# Nanobody side chains at a VapC toxin interface

The target is a VapC family toxin of a type II toxin-antitoxin system, from a Marinimicrobia bacterium.

Target sequence: MIVVDTNVIAYLMINGEFTDRAKKVFMKDPEWVAPVLWKYEFLNILATLVNTGRADLNDVIKHYEKTIKILSRIEKEPNYDNVLSLTKHHKISAYDAQFVSLAMEINIPLITQDNQLLENFPDLAKSMHQFIS

Starting nanobody, numbered sequentially along the chain: QVQLQESGGGLVQAGGSLRLSCAASERTDDIFSMGWFRQAPGREREFLAQIILGFGDTYYAESVKDRTTISRDNAKNTVYLEMNNLNADDTGIYFCAAAGFGARPGSNNYDYWGQGTQVTVSS

Backbone model:
Amino acid sequence: MIVVDTNVIAYLMINGEFTDRAKKVFMKDPEWVAPVLWKYEFLNILATLVNTGRADLNDVIKHYEKTIKILSRIEKEPNYDNVLSLTKHHKISAYDAQFVSLAMEINIPLITQDNQLLENFPDLAKSMHQFIS
Amino acid sequence: QVQLQESGGGLVQAGGSLRLSCAASERTDDIFSMGWFRQAPGREREFLAQIILGFGDTYYAESVKDRTTISRDNAKNTVYLEMNNLNADDTGIYFCAAAGFGARPGSNNYDYWGQGTQVTVSS
């Protein structure tokens, strides 16, 4: 069981340069967990693809609906007292702290490409490359 | 609810091949993977192969990987199992299974199971 950040989900669900690496993460551990925040961040990623001319609006609407249905079972909420405590002690956003807090509470790795999280939580956070190596 | 229907079982001669089909019902929106299992008389159910729908990636049990292929029809919710060089130890009931996101290959944590189809290998 692993906590994944929204970018790892996006790499799996949006075909691109890092999709093959995200697939290897899934094949190593298919039991993904993320706070419900992931779907709002994912929606913003899709909106950016539309607004920059890299994706068609109708395709993105259908893809969003399909993705949230497939991944609805991964959603798990952290203790928000712990989230706020992390933001105070580690100078990270409450958004990032949700993923970190969830991984700490369950005692499982956080898979992320965020260099700040990798540096601040070296025993908890792993890059996709570090996890599959 | 998803319903799975296996076909293609029956009597096969040793050294021969089998090709099984599994059709899923039209309501497959929540299915992420499909797989094949078998059960010989008096034995536990054994994982054979899995395919990740949408990606096409496959995973095989080590014991059968050199003679087994899982595939799908891209236009249909149908998966196939081909196995070559059959022997008497391949006799058993073959089950199709389907799972939502997060099912480990080789686990029994599949959400949907077919009724199974008998394969009998004669010497």
């Amino acid at each position: 069981m692993i906590v994944v950040d929204t970018n790892v989900i996006a790499y799996l669900m949006i075909n691109g340069e890092f999709t093959d690496r995200a697939k290897k993460v899934f094949m190593k551990d298919p039991e993904w967990v993320a706070p419900v925040l992931w779907k709002y961040e994912f929606l913003n990623i899709l909106a950016t693809l539309v607004n920059t001319g890299r994706a068609d609006l109708n395709d993105v609407i259908k893809h969003y609906e399909k993705t949230i249905k497939i991944l609805s079972r991964i959603e798990k909420e952290p203790n928000y007292d712990n989230v706020l405590s992390l933001t105070k002690h580690h100078k990270i956003s409450a958004y990032d702290a949700q993923f970190v807090s969830l991984a700490m509470e369950i005692n499982i790795p956080l898979i992320t490409q965020d260099n700040q999280l990798l540096e601040n939580f070296p025993d908890l956070a792993k890059s996709m490359h570090q996890f599959i190596s | 609810q998803v319903q799975l229907q296996e076909s293609g079982g029956g009597l096969v001669q040793a050294g021969g091949s089998l090709r099984l089909s599994c059709a899923a019902s039209e309501r497959t929106d929540d299915i992420f993977s499909m797989g094949w299992f078998r059960q010989a008389p008096g034995r536990e159910r054994e994982f054979l192969a899995q395919i990740i729908l949408g990606f096409g990636d496959t995973y095989y049990a080590e014991s059968v990987k050199d003679r087994t292929t899982i595939s799908r029809d891209n236009a249909k919710n149908t998966v196939y199992l081909e196995m070559n060089n059959l022997n008497a130890d391949d006799t058993g009931i073959y089950f199709c299974a389907a799972a939502g996101f997060g099912a480990r290959p080789g686990s029994n944590n599949y959400d949907y199971w077919g009724q199974g189809t008998q394969v009998t290998v004669s010497s």

All structures and effects described here are computed predictions for the interface, not measurements.

## CDR loops around target F26 and P30

The first mutant is F55Y+G102I. Binder F55, in CDR2, rests against target L12 and K23, while G102, in CDR3, grazes target F26, P30 and E31. The pair is predicted to be strongly deleterious, so the starting design remains the running best. No reliable bound arrangement emerges. A branched side chain may not fit where glycine sat, though the added hydroxyl at 55 could also contribute.

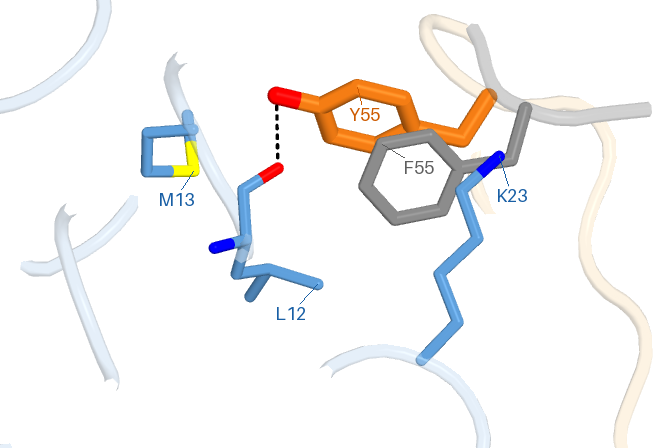
F55Y near target L12, M13 and K23, with the old side chain gray, the new one orange and target residues blue. The close-ups each come from a single predicted structure, whose polar contacts are dashed; the text counts only contacts that most of the models share.

In A103V+Y110M, both changes fall in CDR3, where A103 brushes target P30 and Y110 has no consistent contact. The modelled interface improves, and this becomes the running best. V103 lightly touches target F26 and P30, while M110 still has no steady partner. Binder P105 now lies against F26, and binder R104 trades its salt bridges to target D29 and E31 for a hydrogen bond to the M27 backbone. The loop probably settles differently, but neither change can be credited alone.

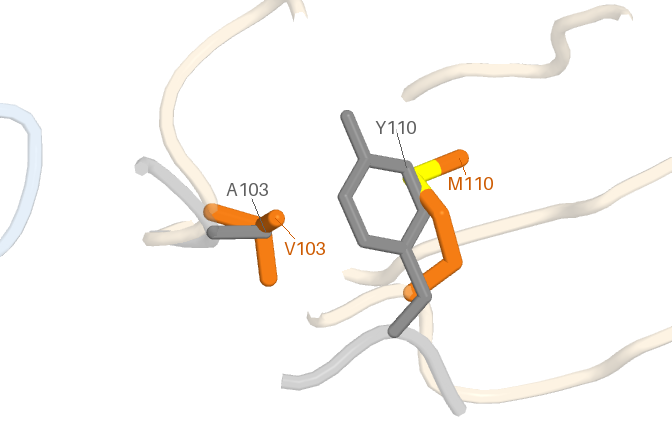
A103V+Y110M, with no target residue near enough to be drawn.

Next comes F32M+G102M. In CDR1, binder F32 leans on target F26 and I70, and G102 skims F26, P30 and E31. Predicted affinity falls sharply, and the nanobody cannot be placed with confidence. Both replacements of G102 add bulk, which suggests little room there, although losing the flat ring of F32 could be costly too.

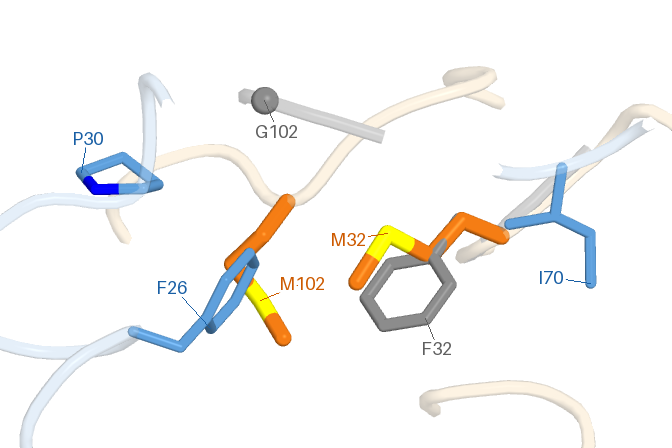
F32M+G102M overlaid on the earlier design's pose, with target F26, P30 and I70.

R104T+P105Q alters two CDR3 neighbors. R104 hydrogen-bonds to the backbone of target M27 and K28 and lies against P30, while P105 sits on F26 and M27. This mutant underperforms badly in silico, with no dependable docking. Threonine probably cannot match arginine's reach, and glutamine gives up the proline ring that restrains the loop.

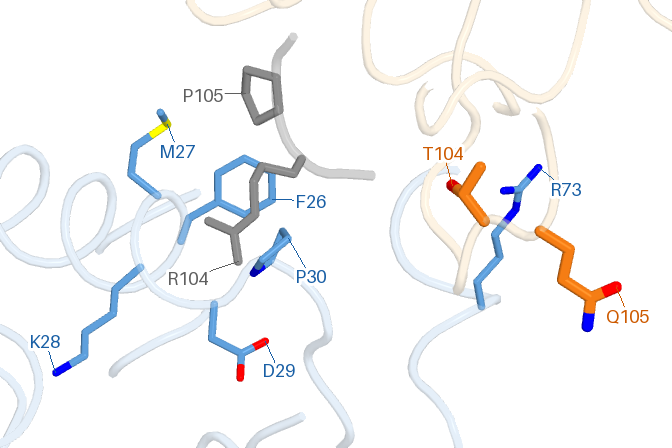
R104T+P105Q superimposed on the earlier pose, beside target F26, M27, K28, D29, P30 and R73.

F32I+R104I puts isoleucine in place of both the ring on target F26 and I70 and the arginine bonded to the M27 and K28 backbone. The modelled interaction gets much weaker, and the binding geometry is uncertain. Isoleucine has neither an aromatic face nor a side-chain hydrogen-bond donor, so either substitution could be responsible.

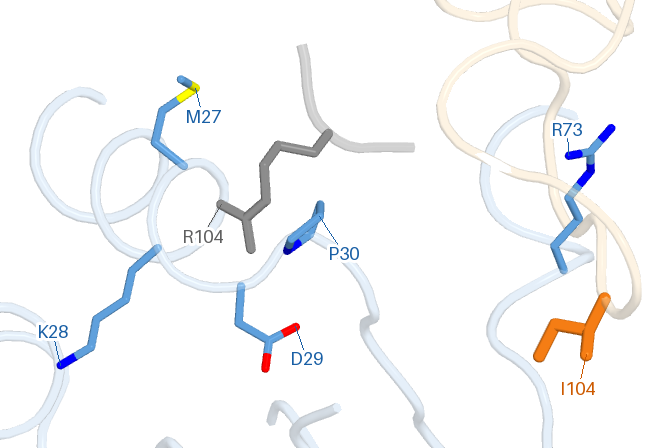
R104I placed on the earlier pose, with target M27, K28, D29, P30 and R73.

## The hydrophobic patch and target M27

In I31L+F101L, binder I31 only grazes target I70, whereas F101 nestles among L12, F26, W32, I70, L71 and I74. The modelled interface deteriorates severely, leaving no trustworthy pose. The smaller leucine may underfill the hydrophobic site around F101, though I31L is not tested separately.

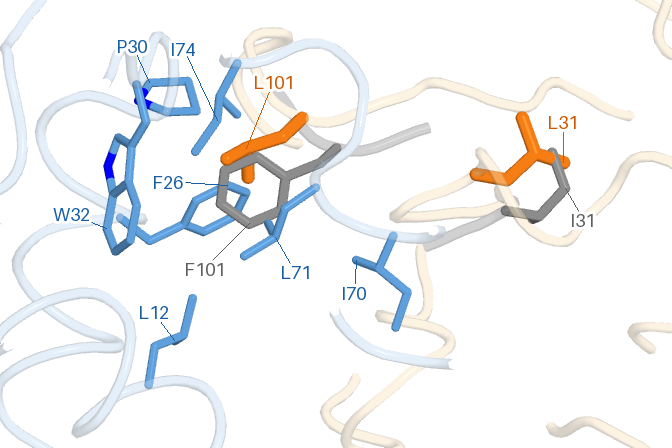
I31L+F101L with target L12, F26, P30, W32, I70, L71 and I74.

Y59R+P105I replaces two binder residues that contact target M27, with P105 also touching F26. The combination is predicted to be highly deleterious, and no convincing complex forms in the model. Arginine puts a charge beside methionine and near target K23, while isoleucine may disturb the loop shape that proline supports.

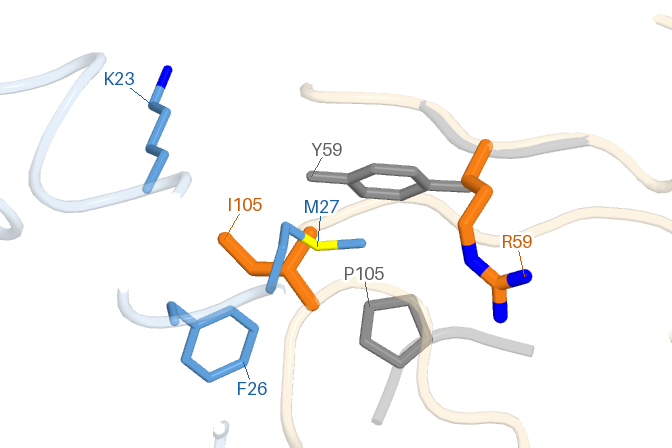
Y59R+P105I laid over the earlier pose, near target K23, F26 and M27.

With P105H+D111N, the changes remove the proline on target F26 and M27 and the aspartate that forms a salt bridge with target R73. Predicted affinity drops steeply, and the nanobody's position is unresolved. Neutral asparagine cannot keep the charge pair, and histidine may be a poor substitute for a compact, rigid proline.

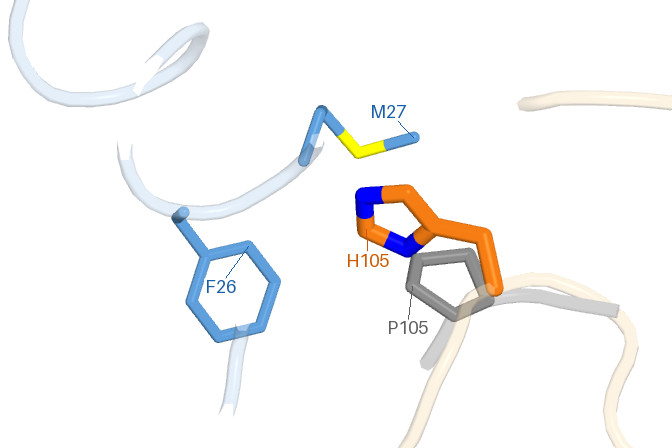
P105H shown on the earlier pose, next to target F26 and M27.

## CDR2 and the contacts of the other loops

G54F+N108L changes a CDR2 glycine and a CDR3 asparagine, neither of which has a steady target contact. It outperforms the running best in silico and takes its place, so later mutants carry both changes along with A103V+Y110M. F54 now lies against target M13, H63, K66 and I70. L108 makes no regular contact, and binder P105 loses its hold on F26. Covering extra surface with the ring is a plausible explanation, though an indirect effect of L108 cannot be excluded.

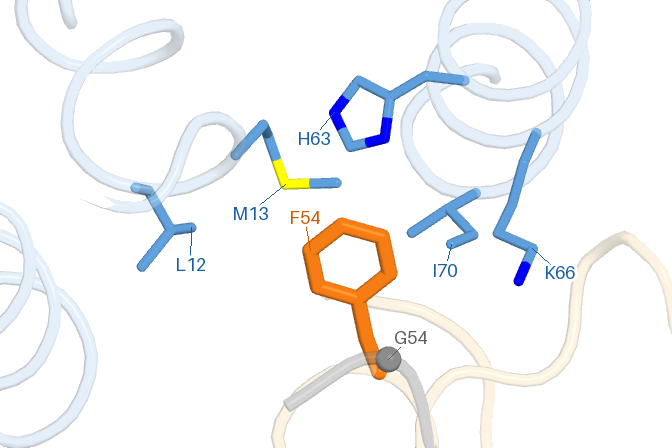
G54F with target L12, M13, H63, K66 and I70.

F32V+D111E shrinks the binder residue on target F26 and I70 and lengthens the one paired with R73. The modelled interaction gets weaker. E111 keeps the salt bridge and binder D57 gains packing against target K23, but V32 loses F26 and only brushes I70. Reduced hydrophobic contact is the likelier cause, consistent with the earlier replacements of F32.

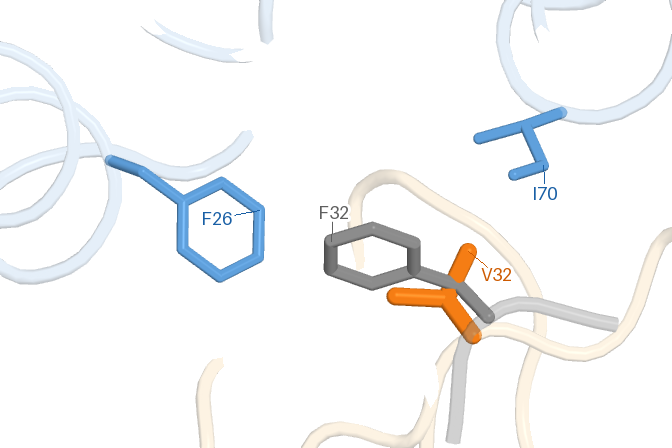
F32V beside target F26 and I70.

P105Y+D111T replaces the proline, now resting on target M27, and again the partner of R73. Predicted affinity falls. Y105 still contacts M27, but T111 has no stable partner, and binder R104 loses its hydrogen bond to the M27 backbone. The missing charge pair, a shifted loop or both could account for this.

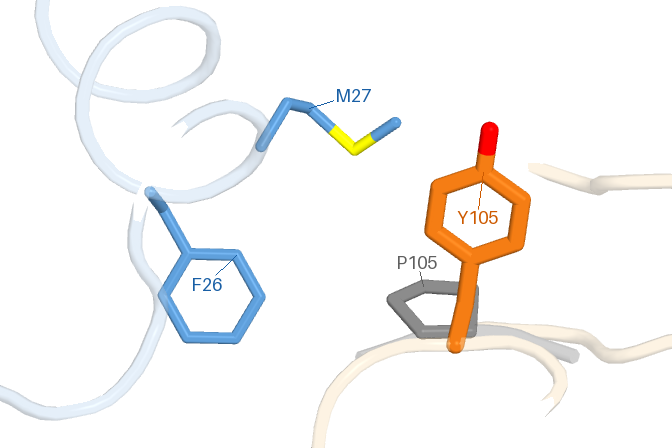
P105Y beside target F26 and M27.

In D57R+Y59F, binder D57 starts out in a salt bridge with target K23, and Y59 lies on M27. The modelled interface deteriorates markedly. F59 keeps that contact, while R57 lies against M27 and no longer pairs with K23. Binder F54 also loses target H63, and R104 loses its bonds to the M27 and K28 backbone. Reversing the charge beside a lysine probably unsettles the wider interface, although the lost tyrosine hydroxyl may matter as well.

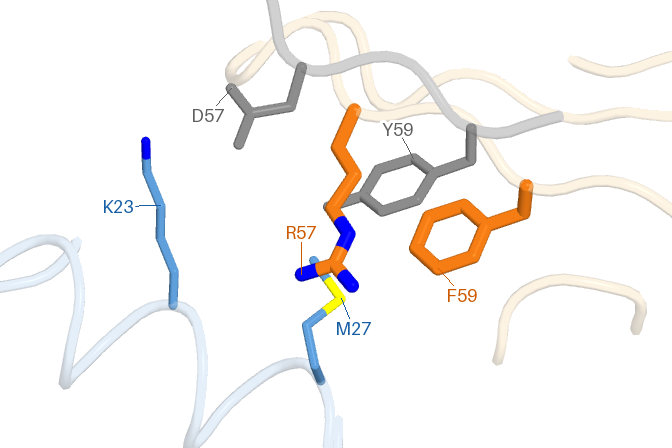
D57R+Y59F with target K23 and M27.

D30N+F55W changes a CDR1 aspartate that skims target K69 and I70, and the ring on L12 and K23. The pair is predicted to be neutral, and the running best stays as it is. N30 only grazes K69, while W55 keeps the old contacts and reaches F26. A larger ring appears to fit, but the extra contact brings no net gain in this combination.

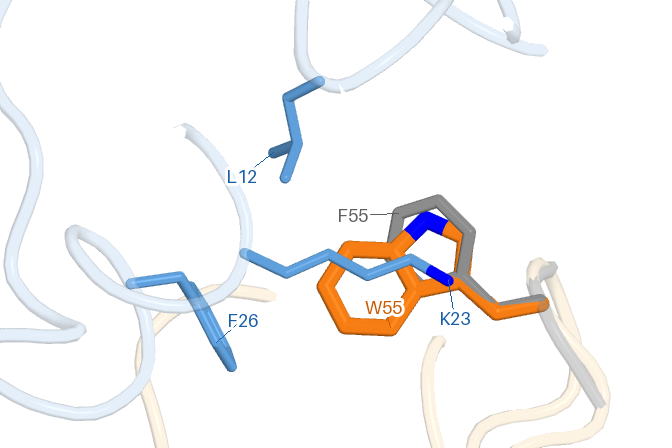
F55W with target L12, K23 and F26.

Y59F+F101L takes the hydroxyl off the ring on target M27 and shrinks the residue among L12, F26, W32, I70, L71 and I74. The modelled interaction gets far weaker. F59 stays on M27, but L101 retains only F26 and L71, and a new backbone hydrogen bond between binder G102 and target P30 does not compensate. This fits the idea that leucine underfills the site. Still, Y59F also appears in another poor mutant, so it cannot be assumed harmless.

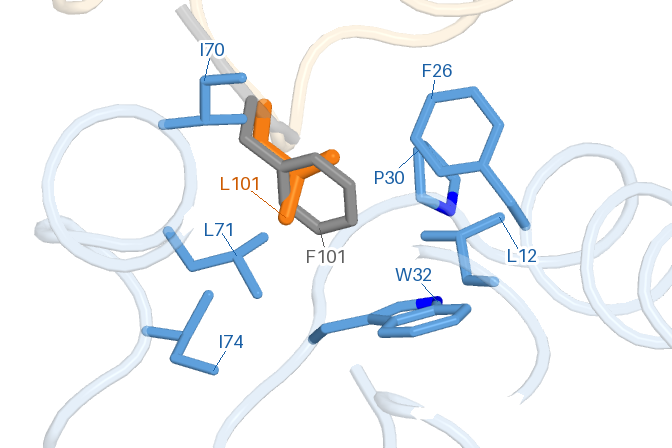
F101L with target L12, F26, P30, W32, I70, L71 and I74.

F54D+D57E puts an acid in place of the ring on target M13, H63, K66 and I70, and extends the acid paired with K23. This mutant underperforms in silico. E57 keeps its salt bridge and D54 forms one with K66, but the packing at 54 is gone. The site seems to favor broad nonpolar contact over a charge pair, although D57E may share in the loss.

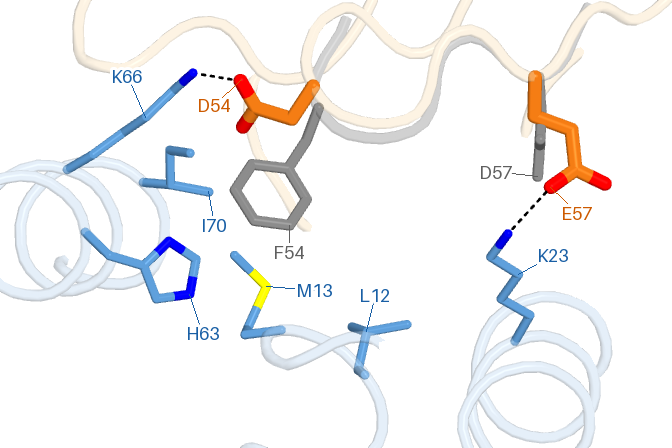
F54D+D57E with target L12, M13, K23, H63, K66 and I70.

## The interface as a whole

The best design overall carries G54F+A103V+N108L+Y110M. Its predicted affinity is far above that of the start, and its interface is modelled with confidence.

Final sequence: QVQLQESGGGLVQAGGSLRLSCAASERTDDIFSMGWFRQAPGREREFLAQIILFFGDTYYAESVKDRTTISRDNAKNTVYLEMNNLNADDTGIYFCAAAGFGVRPGSLNMDYWGQGTQVTVSS

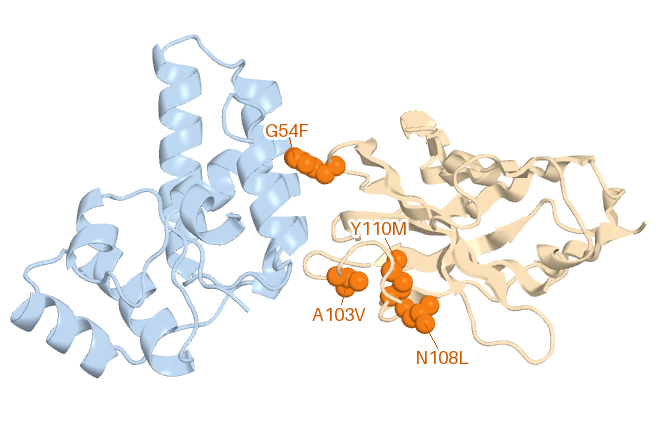
The final complex, with the target pale blue, the binder pale orange and the changed side chains as orange spheres.

The predictions favor aromatic side chains on this target's largely helical, hydrophobic face. Binder F101 fills the site formed by target L12, F26, W32, I70, L71 and I74, and F32 covers F26 and I70. F54 extends the contact toward target M13, H63 and K66. Position 55 appears to accept phenylalanine or tryptophan against L12 and K23, and tyrosine remains the safest choice at 59, on M27.

Around these rings, the models favor acids facing the target's basic residues: binder D57 with K23, D111 with R73, and D29, which is never varied, with K69. In CDR3, they favor glycine at 102, the long hydrogen-bond donor R104 against the target backbone, and proline at 105. V103, L108 and M110 come along in beneficial pairs but make little or no direct contact.

The changes to avoid are nonaromatic residues at 32, 54 or 101, bulk at 102, replacement of R104 or P105, and loss of the negative charge at 57 or 111. Because every mutant combines two changes, these preferences are inferences from patterns across mutants and from the modelled contacts.